Client: The target is a bacterial BrnT family toxin: MKYTWDTEKNAANLKRHKIAFEDAKRIFENPTVEKIDNRFDYGEVRVYAIGLVNGLEITVIYTDRANNERRIISAWRSEPHERRTYWKNLED

The starting design is a 78-residue minibinder: MLRIRALPIRRDAIRRAARARSGRELYAVFLDARRRVLADPKMTPRLKASSISFLKALYRHRAERFGGVLFDPDDADQ

Co-folded model of the target and the binder:
Amino acid sequence: MKYTWDTEKNAANLKRHKIAFEDAKRIFENPTVEKIDNRFDYGEVRVYAIGLVNGLEITVIYTDRANNERRIISAWRSEPHERRTYWKNLED
Amino acid sequence: MLRIRALPIRRDAIRRAARARSGRELYAVFLDARRRVLADPKMTPRLKASSISFLKALYRHRAERFGGVLFDPDDADQ
Repeated sequence: MKYTWDTEKNAANLKRHKIAFEDAKRIFENPTVEKIDNRFDYGEVRVYAIGLVNGLEITVIYTDRANNERRIISAWRSEPHERRTYWKNLED
Repeated sequence: MLRIRALPIRRDAIRRAARARSGRELYAVFLDARRRVLADPKMTPRLKASSISFLKALYRHRAERFGGVLFDPDDADQ
């Protein structure tokens, strides 16, 4: 998996949410809870993903492109309801 | 529709942790999963550390069902 992002959006995300996309991509090393974000026509398929980095729940918006490329669009520390969603849906 | 993306070894740990009936049983699940991660020759040291961090978070979260963390999972690192 090759990870990409817009460098200006990464800088803004780090400033606003204290999360660099280089760190956010690490949620995919462990189990994630994901759904397609179809609230709008973005012109691409966007996925809403919740996962863990260093024991903390992080929410990431991403889109997959050709050639095994995953583009990170935004990331933030999961809100309480998102954290509950992660753990509830992680059960078998 | 929500989907879980997980490698098989972590899916086993998740399932066993959900089925644990006590804090002691839950800790045993954690120790076994940790041992399997450390023994996996296909994982880099960094991926092992990441996986163990996940297993500790899973253990701490599920331990709330039993009144909290009975055994500190960081003690396994000795």

Where do they meet?

Consultant: The binder's first strand pairs with the backbone of target T32 and E34. Its first and third helices cover a hydrophobic patch around target P31, L52, W87 and L90, and the third also reaches a polar edge at target R26, E29 and N30. All structures and outcomes here are computed predictions, not experimental measurements.

Client: The first step is R3K. Binder R3 pairs with target E34, backbone to backbone. Does this substitution make the association less stable?

Consultant: No, predicted stability is about the same. K3 keeps that hydrogen bond, which probably depends little on the side chain. The starting design remains the running best.

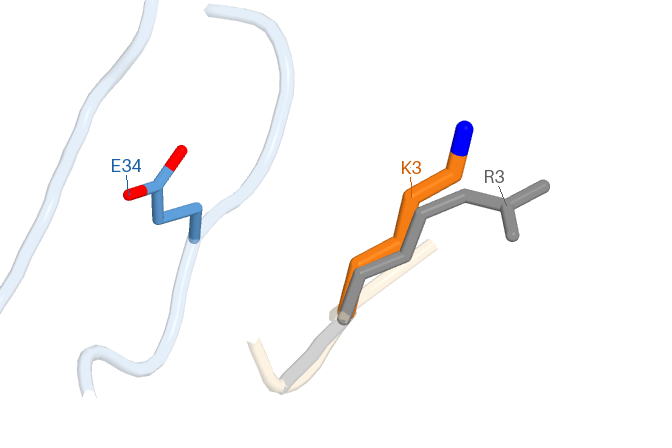
R3K beside target E34, with the old side chain gray, the new one orange and target residues blue. Throughout, dashed lines are the polar contacts of just the one model drawn; the discussion ignores those that don't recur across predictions.

Client: In the first helix, I14 rests against target P31 and L90; in the third, S53 grazes target N54 and G55. Suppose I14F and S53D are introduced. What happens to binding?

Consultant: It is predicted to weaken. F14 reaches target W87, L90 and E91, while D53 forms a salt bridge with target R26 and a hydrogen bond with N54. However, the strand pairing disappears, which may outweigh those gains. Neither substitution stays.

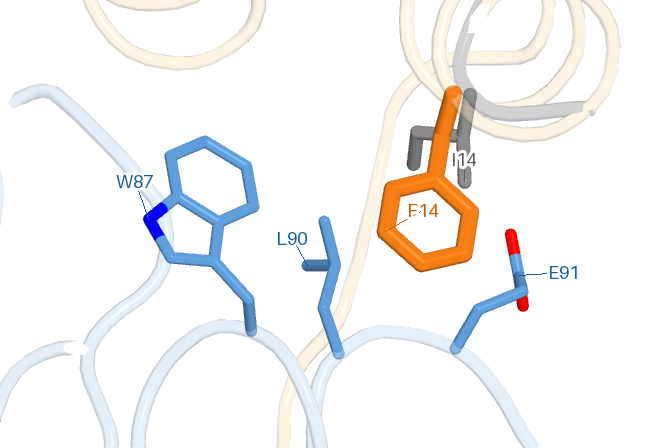
I14F with target W87, L90 and E91, the old binder overlaid on the new pose.

Client: S51, in the third helix, only brushes target N30. Does the S51M variant show enhanced affinity over the running best?

Consultant: No, predicted affinity is diminished, so serine stays. Methionine makes the same marginal contact, leaving the decline unexplained.

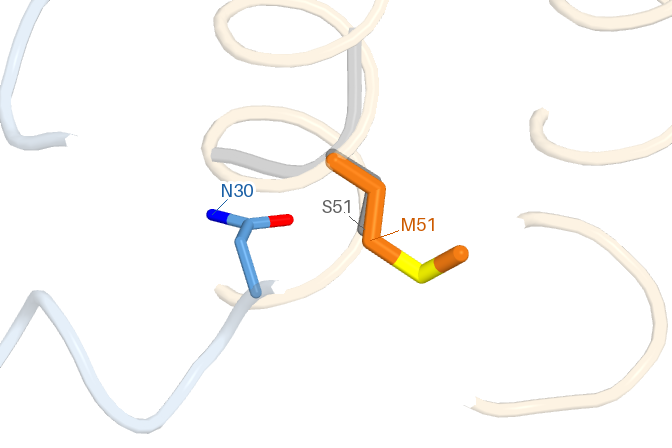
S51M beside target N30.

Client: On the binder's strand, I4 lies against target N89 and L90. Is I4V bad news for binding?

Consultant: No, the prediction is good news, and this becomes the running best. Valine touches the same residues. Its smaller side chain may fit more easily, but the contacts don't establish why.

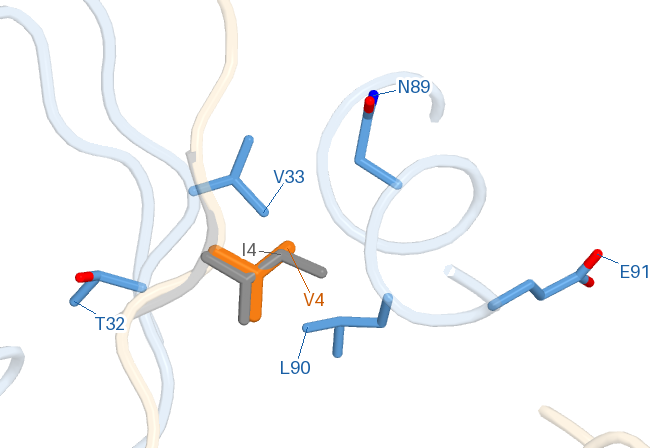
I4V among target T32, V33, N89, L90 and E91.

Client: First-helix R10 hydrogen-bonds to target N30 and the E29 backbone, and touches P31. Third-helix R46 forms a salt bridge with target E29, close to R26. R10T with R46Y: keep or toss?

Consultant: Keep both; predicted binding improves. T10 retains only the contact with target P31, while Y46 lies against target E29 and hydrogen-bonds to it and R26. Removing a positive charge beside target R26 plausibly helps, though the substitutions' effects can't be separated.

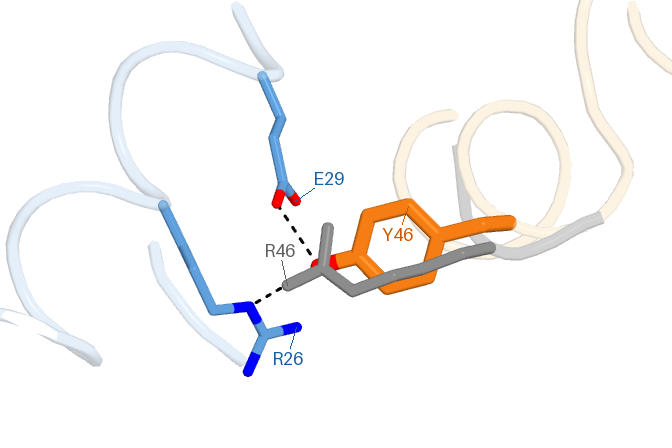
R46Y with target R26 and E29.

Client: Y46 now spans target R26 and E29, and F54, on the same helix, nestles among target N30, P31, L52 and L90. Tighter or looser binding after Y46I with F54L?

Consultant: Far looser, by prediction, so both are dropped. No reliable pose emerges, so there are no new contacts to interpret. Losing either aromatic ring could be responsible.

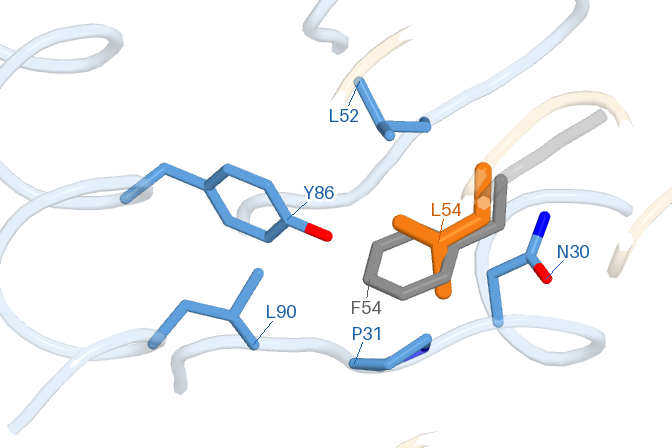
F54L with target N30, P31, L52, Y86 and L90.

Client: Binder V4 touches target N89 and L90. Does V4S make the association less stable?

Consultant: No, computed stability is about the same, but the binder shifts. S4 hydrogen-bonds to the backbone of target E29, and the strand pairing is lost. The different arrangement may compensate, so this doesn't show that serine suits the original spot. V4 stays.

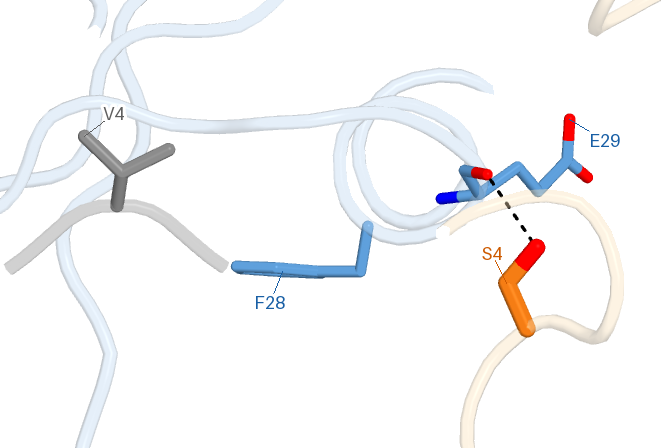
V4S with target F28 and E29, the old binder overlaid on the new pose.

Client: Suppose V4I and Y46Q are introduced, replacing the valine against target N89 and L90 and the tyrosine bonded to target R26 and E29. What happens to binding?

Consultant: It is expected to weaken, so neither is kept. I4 has the same neighbours, while Q46 makes no lasting target contact. Both may contribute, since isoleucine already compares unfavorably with valine.

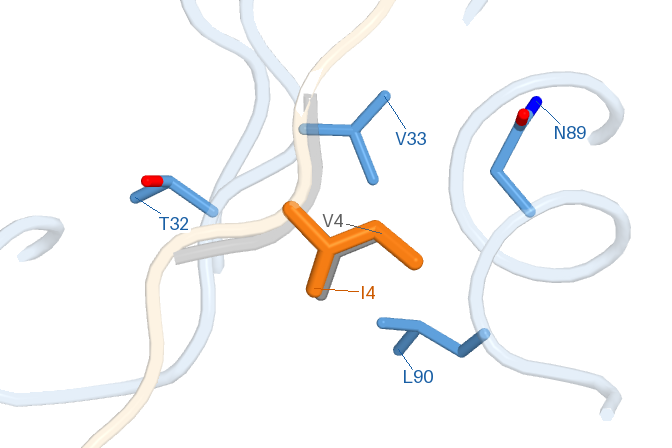
V4I among target T32, V33, N89 and L90.

Client: Strand residue R5 pairs with target T32 and forms a salt bridge with E34, near the target's like-charged R70. Third-helix S50 hydrogen-bonds to target E29 and N30. Does R5A with S50F enhance affinity over the running best?

Consultant: No, predicted affinity is greatly diminished, and both are discarded. A5 keeps only the backbone pairing. F50 presses against target R26 and E29 without serine's side-chain hydrogen bonds, and binder Y46 loses its bond to E29. Polar losses at either site could explain the drop.

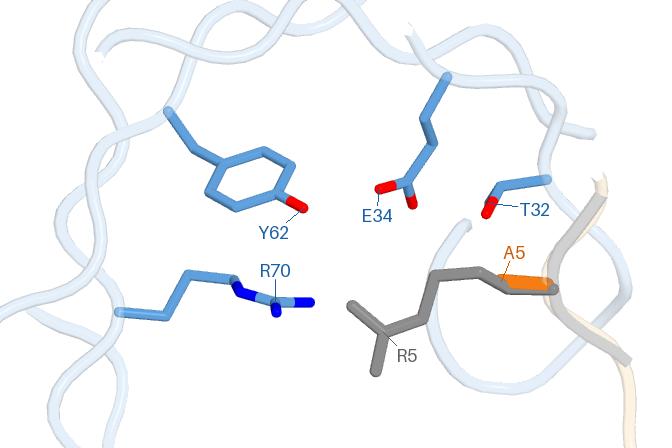
R5A with target T32, E34, Y62 and R70.

Client: Binder F54 sits against target N30, P31, L52 and L90. Is F54H bad news for binding?

Consultant: Yes, the prediction is very bad news, so F54 stays. Histidine gains a hydrogen bond to target Y86 but loses L90. A smaller, more polar ring probably covers this hydrophobic patch poorly.

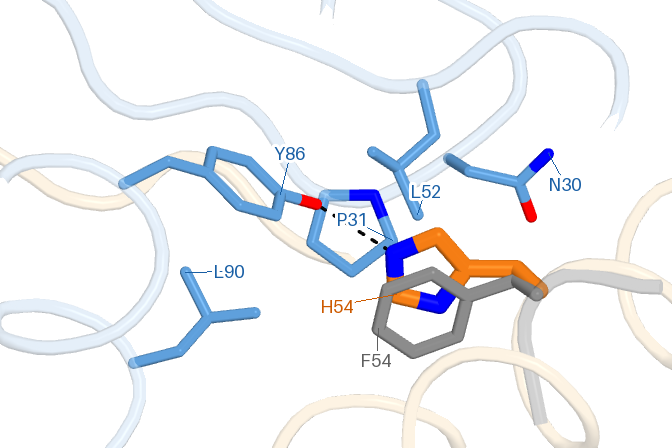
F54H with target N30, P31, L52, Y86 and L90.

Client: L2, in the loop before the binder's strand, touches target V33 and K35, and binder T10 touches target P31. L2W with T10Q: keep or toss?

Consultant: Keep; modelled binding improves, making this the running best. W2 spreads across target V33, E34, K35, Y48, I50, T85 and N89. Q10 holds target P31 and adds a hydrogen bond to the E29 backbone. Together these apparently outweigh binder V4 losing target N89 and binder R62 losing its bond to target W87.

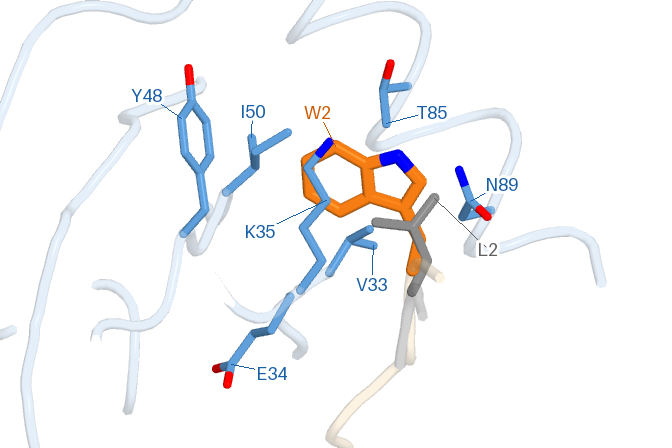
L2W among target V33, E34, K35, Y48, I50, T85 and N89.

Client: A6, in the loop after the strand, touches target P31, and third-helix H61 leans on target W87. Tighter or looser after A6R with H61D?

Consultant: Looser, by prediction, so neither stays. Both contacts persist, and R6 adds a salt bridge to target D92. However, binder Q10 trades target E29 for N30, and binder I14 leaves target P31. That rearrangement, or placing a carboxylate against tryptophan, may cost more than the bridge provides.

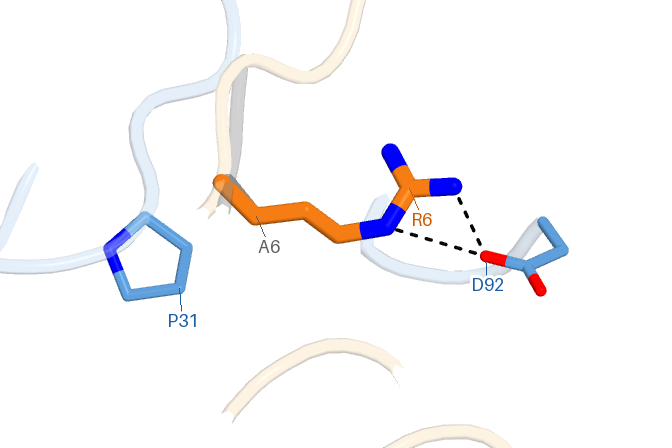
A6R with target P31 and D92.

Client: Does F54L alone, replacing the ring against target N30, P31, L52 and L90, make the association less stable?

Consultant: Yes, it is predicted to be far less stable, so F54 stays. Leucine touches only target P31. Hydrophobicity alone seems insufficient without phenylalanine's reach and flat face. This could also account for the earlier result with Y46I.

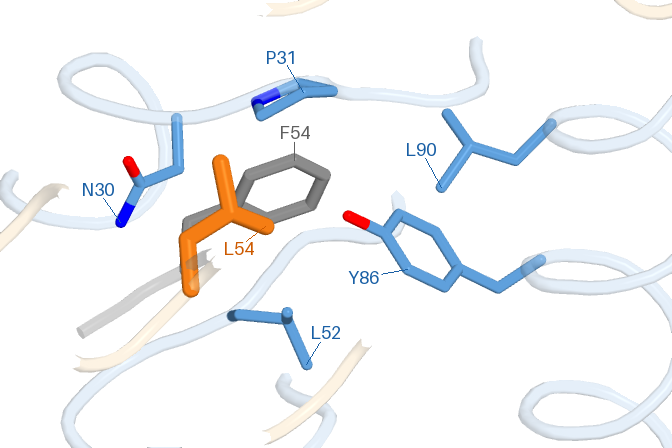
F54L beside target N30, P31, L52, Y86 and L90.

Client: Binder R3 pairs with target E34, and binder S50 bonds to target E29 and N30. Does R3N with S50Y enhance affinity over the running best?

Consultant: No, computed affinity falls sharply, and both are dropped. N3 preserves the pairing. Y50 bonds to target E29 but loses N30, while binder Q10 and Y46 lose their bonds to target E29 and R26, respectively. Crowding at position 50 would fit both this result and S50F, though neither occurs alone.

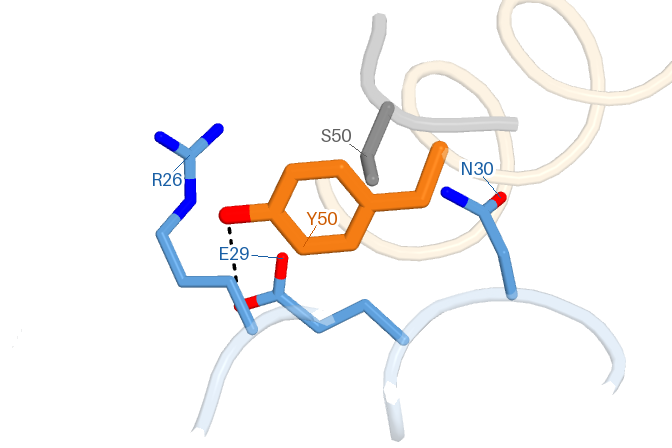
S50Y with target R26, E29 and N30.

Client: Third-helix A57 only skims target L52, G55 and W87. Does the A57R variant show enhanced affinity?

Consultant: No, predicted affinity is comparable, so A57 stays. Arginine settles against those residues, hydrogen-bonds to the target's G55 backbone and forms a salt bridge with target E57. The cost of ordering and desolvating a long, charged side chain may cancel these gains.

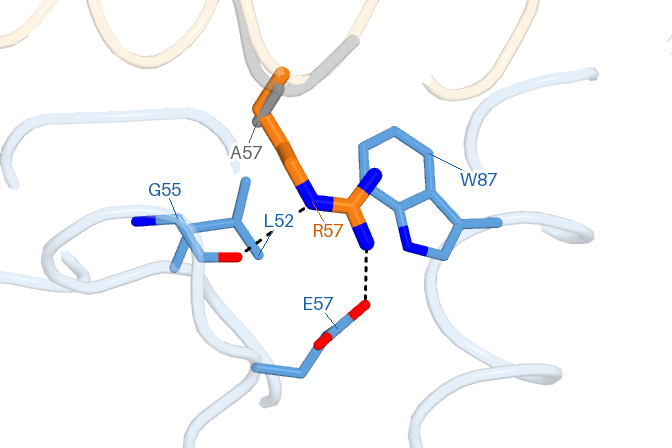
A57R with target L52, G55, E57 and W87.

Client: First-helix R15 has no persistent target contact, while Y46 hydrogen-bonds to target R26 and E29. Is R15E with Y46F bad news for binding?

Consultant: No, the prediction is neither good nor bad, and the running best stands. E15 also stays clear of the target. F46 lies against target R26 and E29 without hydrogen bonds, suggesting that the ring matters more than the hydroxyl.

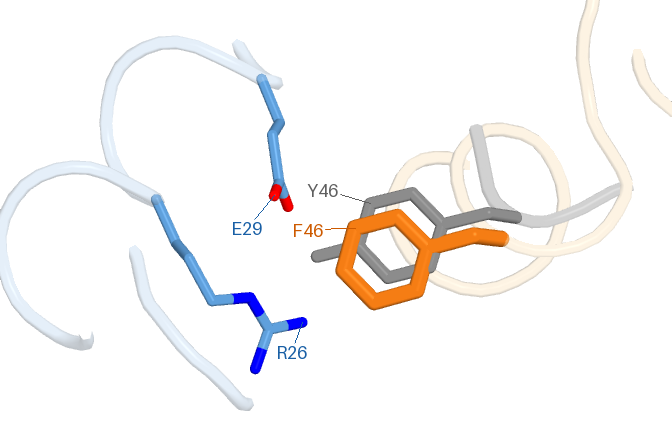
Y46F with target R26 and E29.

Client: Binder R5 pairs with target T32 and forms a salt bridge with E34 near R70. Third-helix R62 forms another with target E91. R5Y with R62E: keep or toss?

Consultant: Either; predicted binding is about the same, so the running best stands. Y5 keeps the pairing and rests on target E34, while E62 sits near the like-charged target E91. Both salt bridges vanish, suggesting they add little, though relief of repulsion from target R70 could mask a cost.

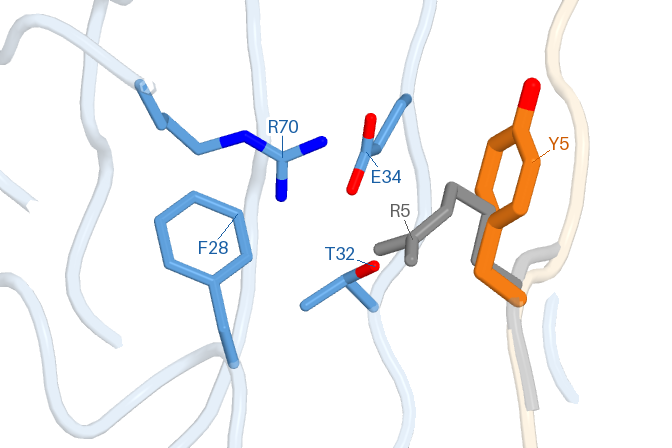
R5Y with target F28, T32, E34 and R70.

Client: Which design is best overall?

Consultant: The one carrying L2W, I4V, R10Q and R46Y relative to the start. It is predicted to bind far better, with a confidently modelled interface.

Its sequence is: MWRVRALPIQRDAIRRAARARSGRELYAVFLDARRRVLADPKMTPYLKASSISFLKALYRHRAERFGGVLFDPDDADQ

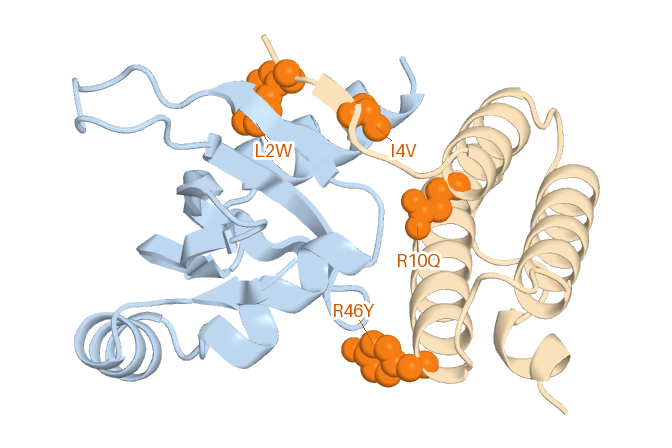
The whole final complex, with the target pale blue, the binder pale orange and side chains that differ from the start as orange spheres.

Client: What does this target want from a binder?

Consultant: Most clearly, the predictions favor phenylalanine at binder position 54, covering target N30, P31, L52 and L90. They also favor a strand paired with target T32 and E34, with valine over isoleucine at position 4. Positions 3 and 5 pair through their backbones and appear more tolerant.

From combined substitutions, and so less certainly, they favor a broad tryptophan at position 2, glutamine at 10 reaching the backbone of target E29, an uncharged aromatic ring at 46 beside target R26 and E29, and a small, hydrogen-bonding serine at 50.

They argue against leucine or histidine at 54, methionine at 51 and probably bulky rings at 50. Designs with added peripheral salt bridges show no predicted gain, so avoid pursuing those at the expense of the strand pairing or the packing around target P31.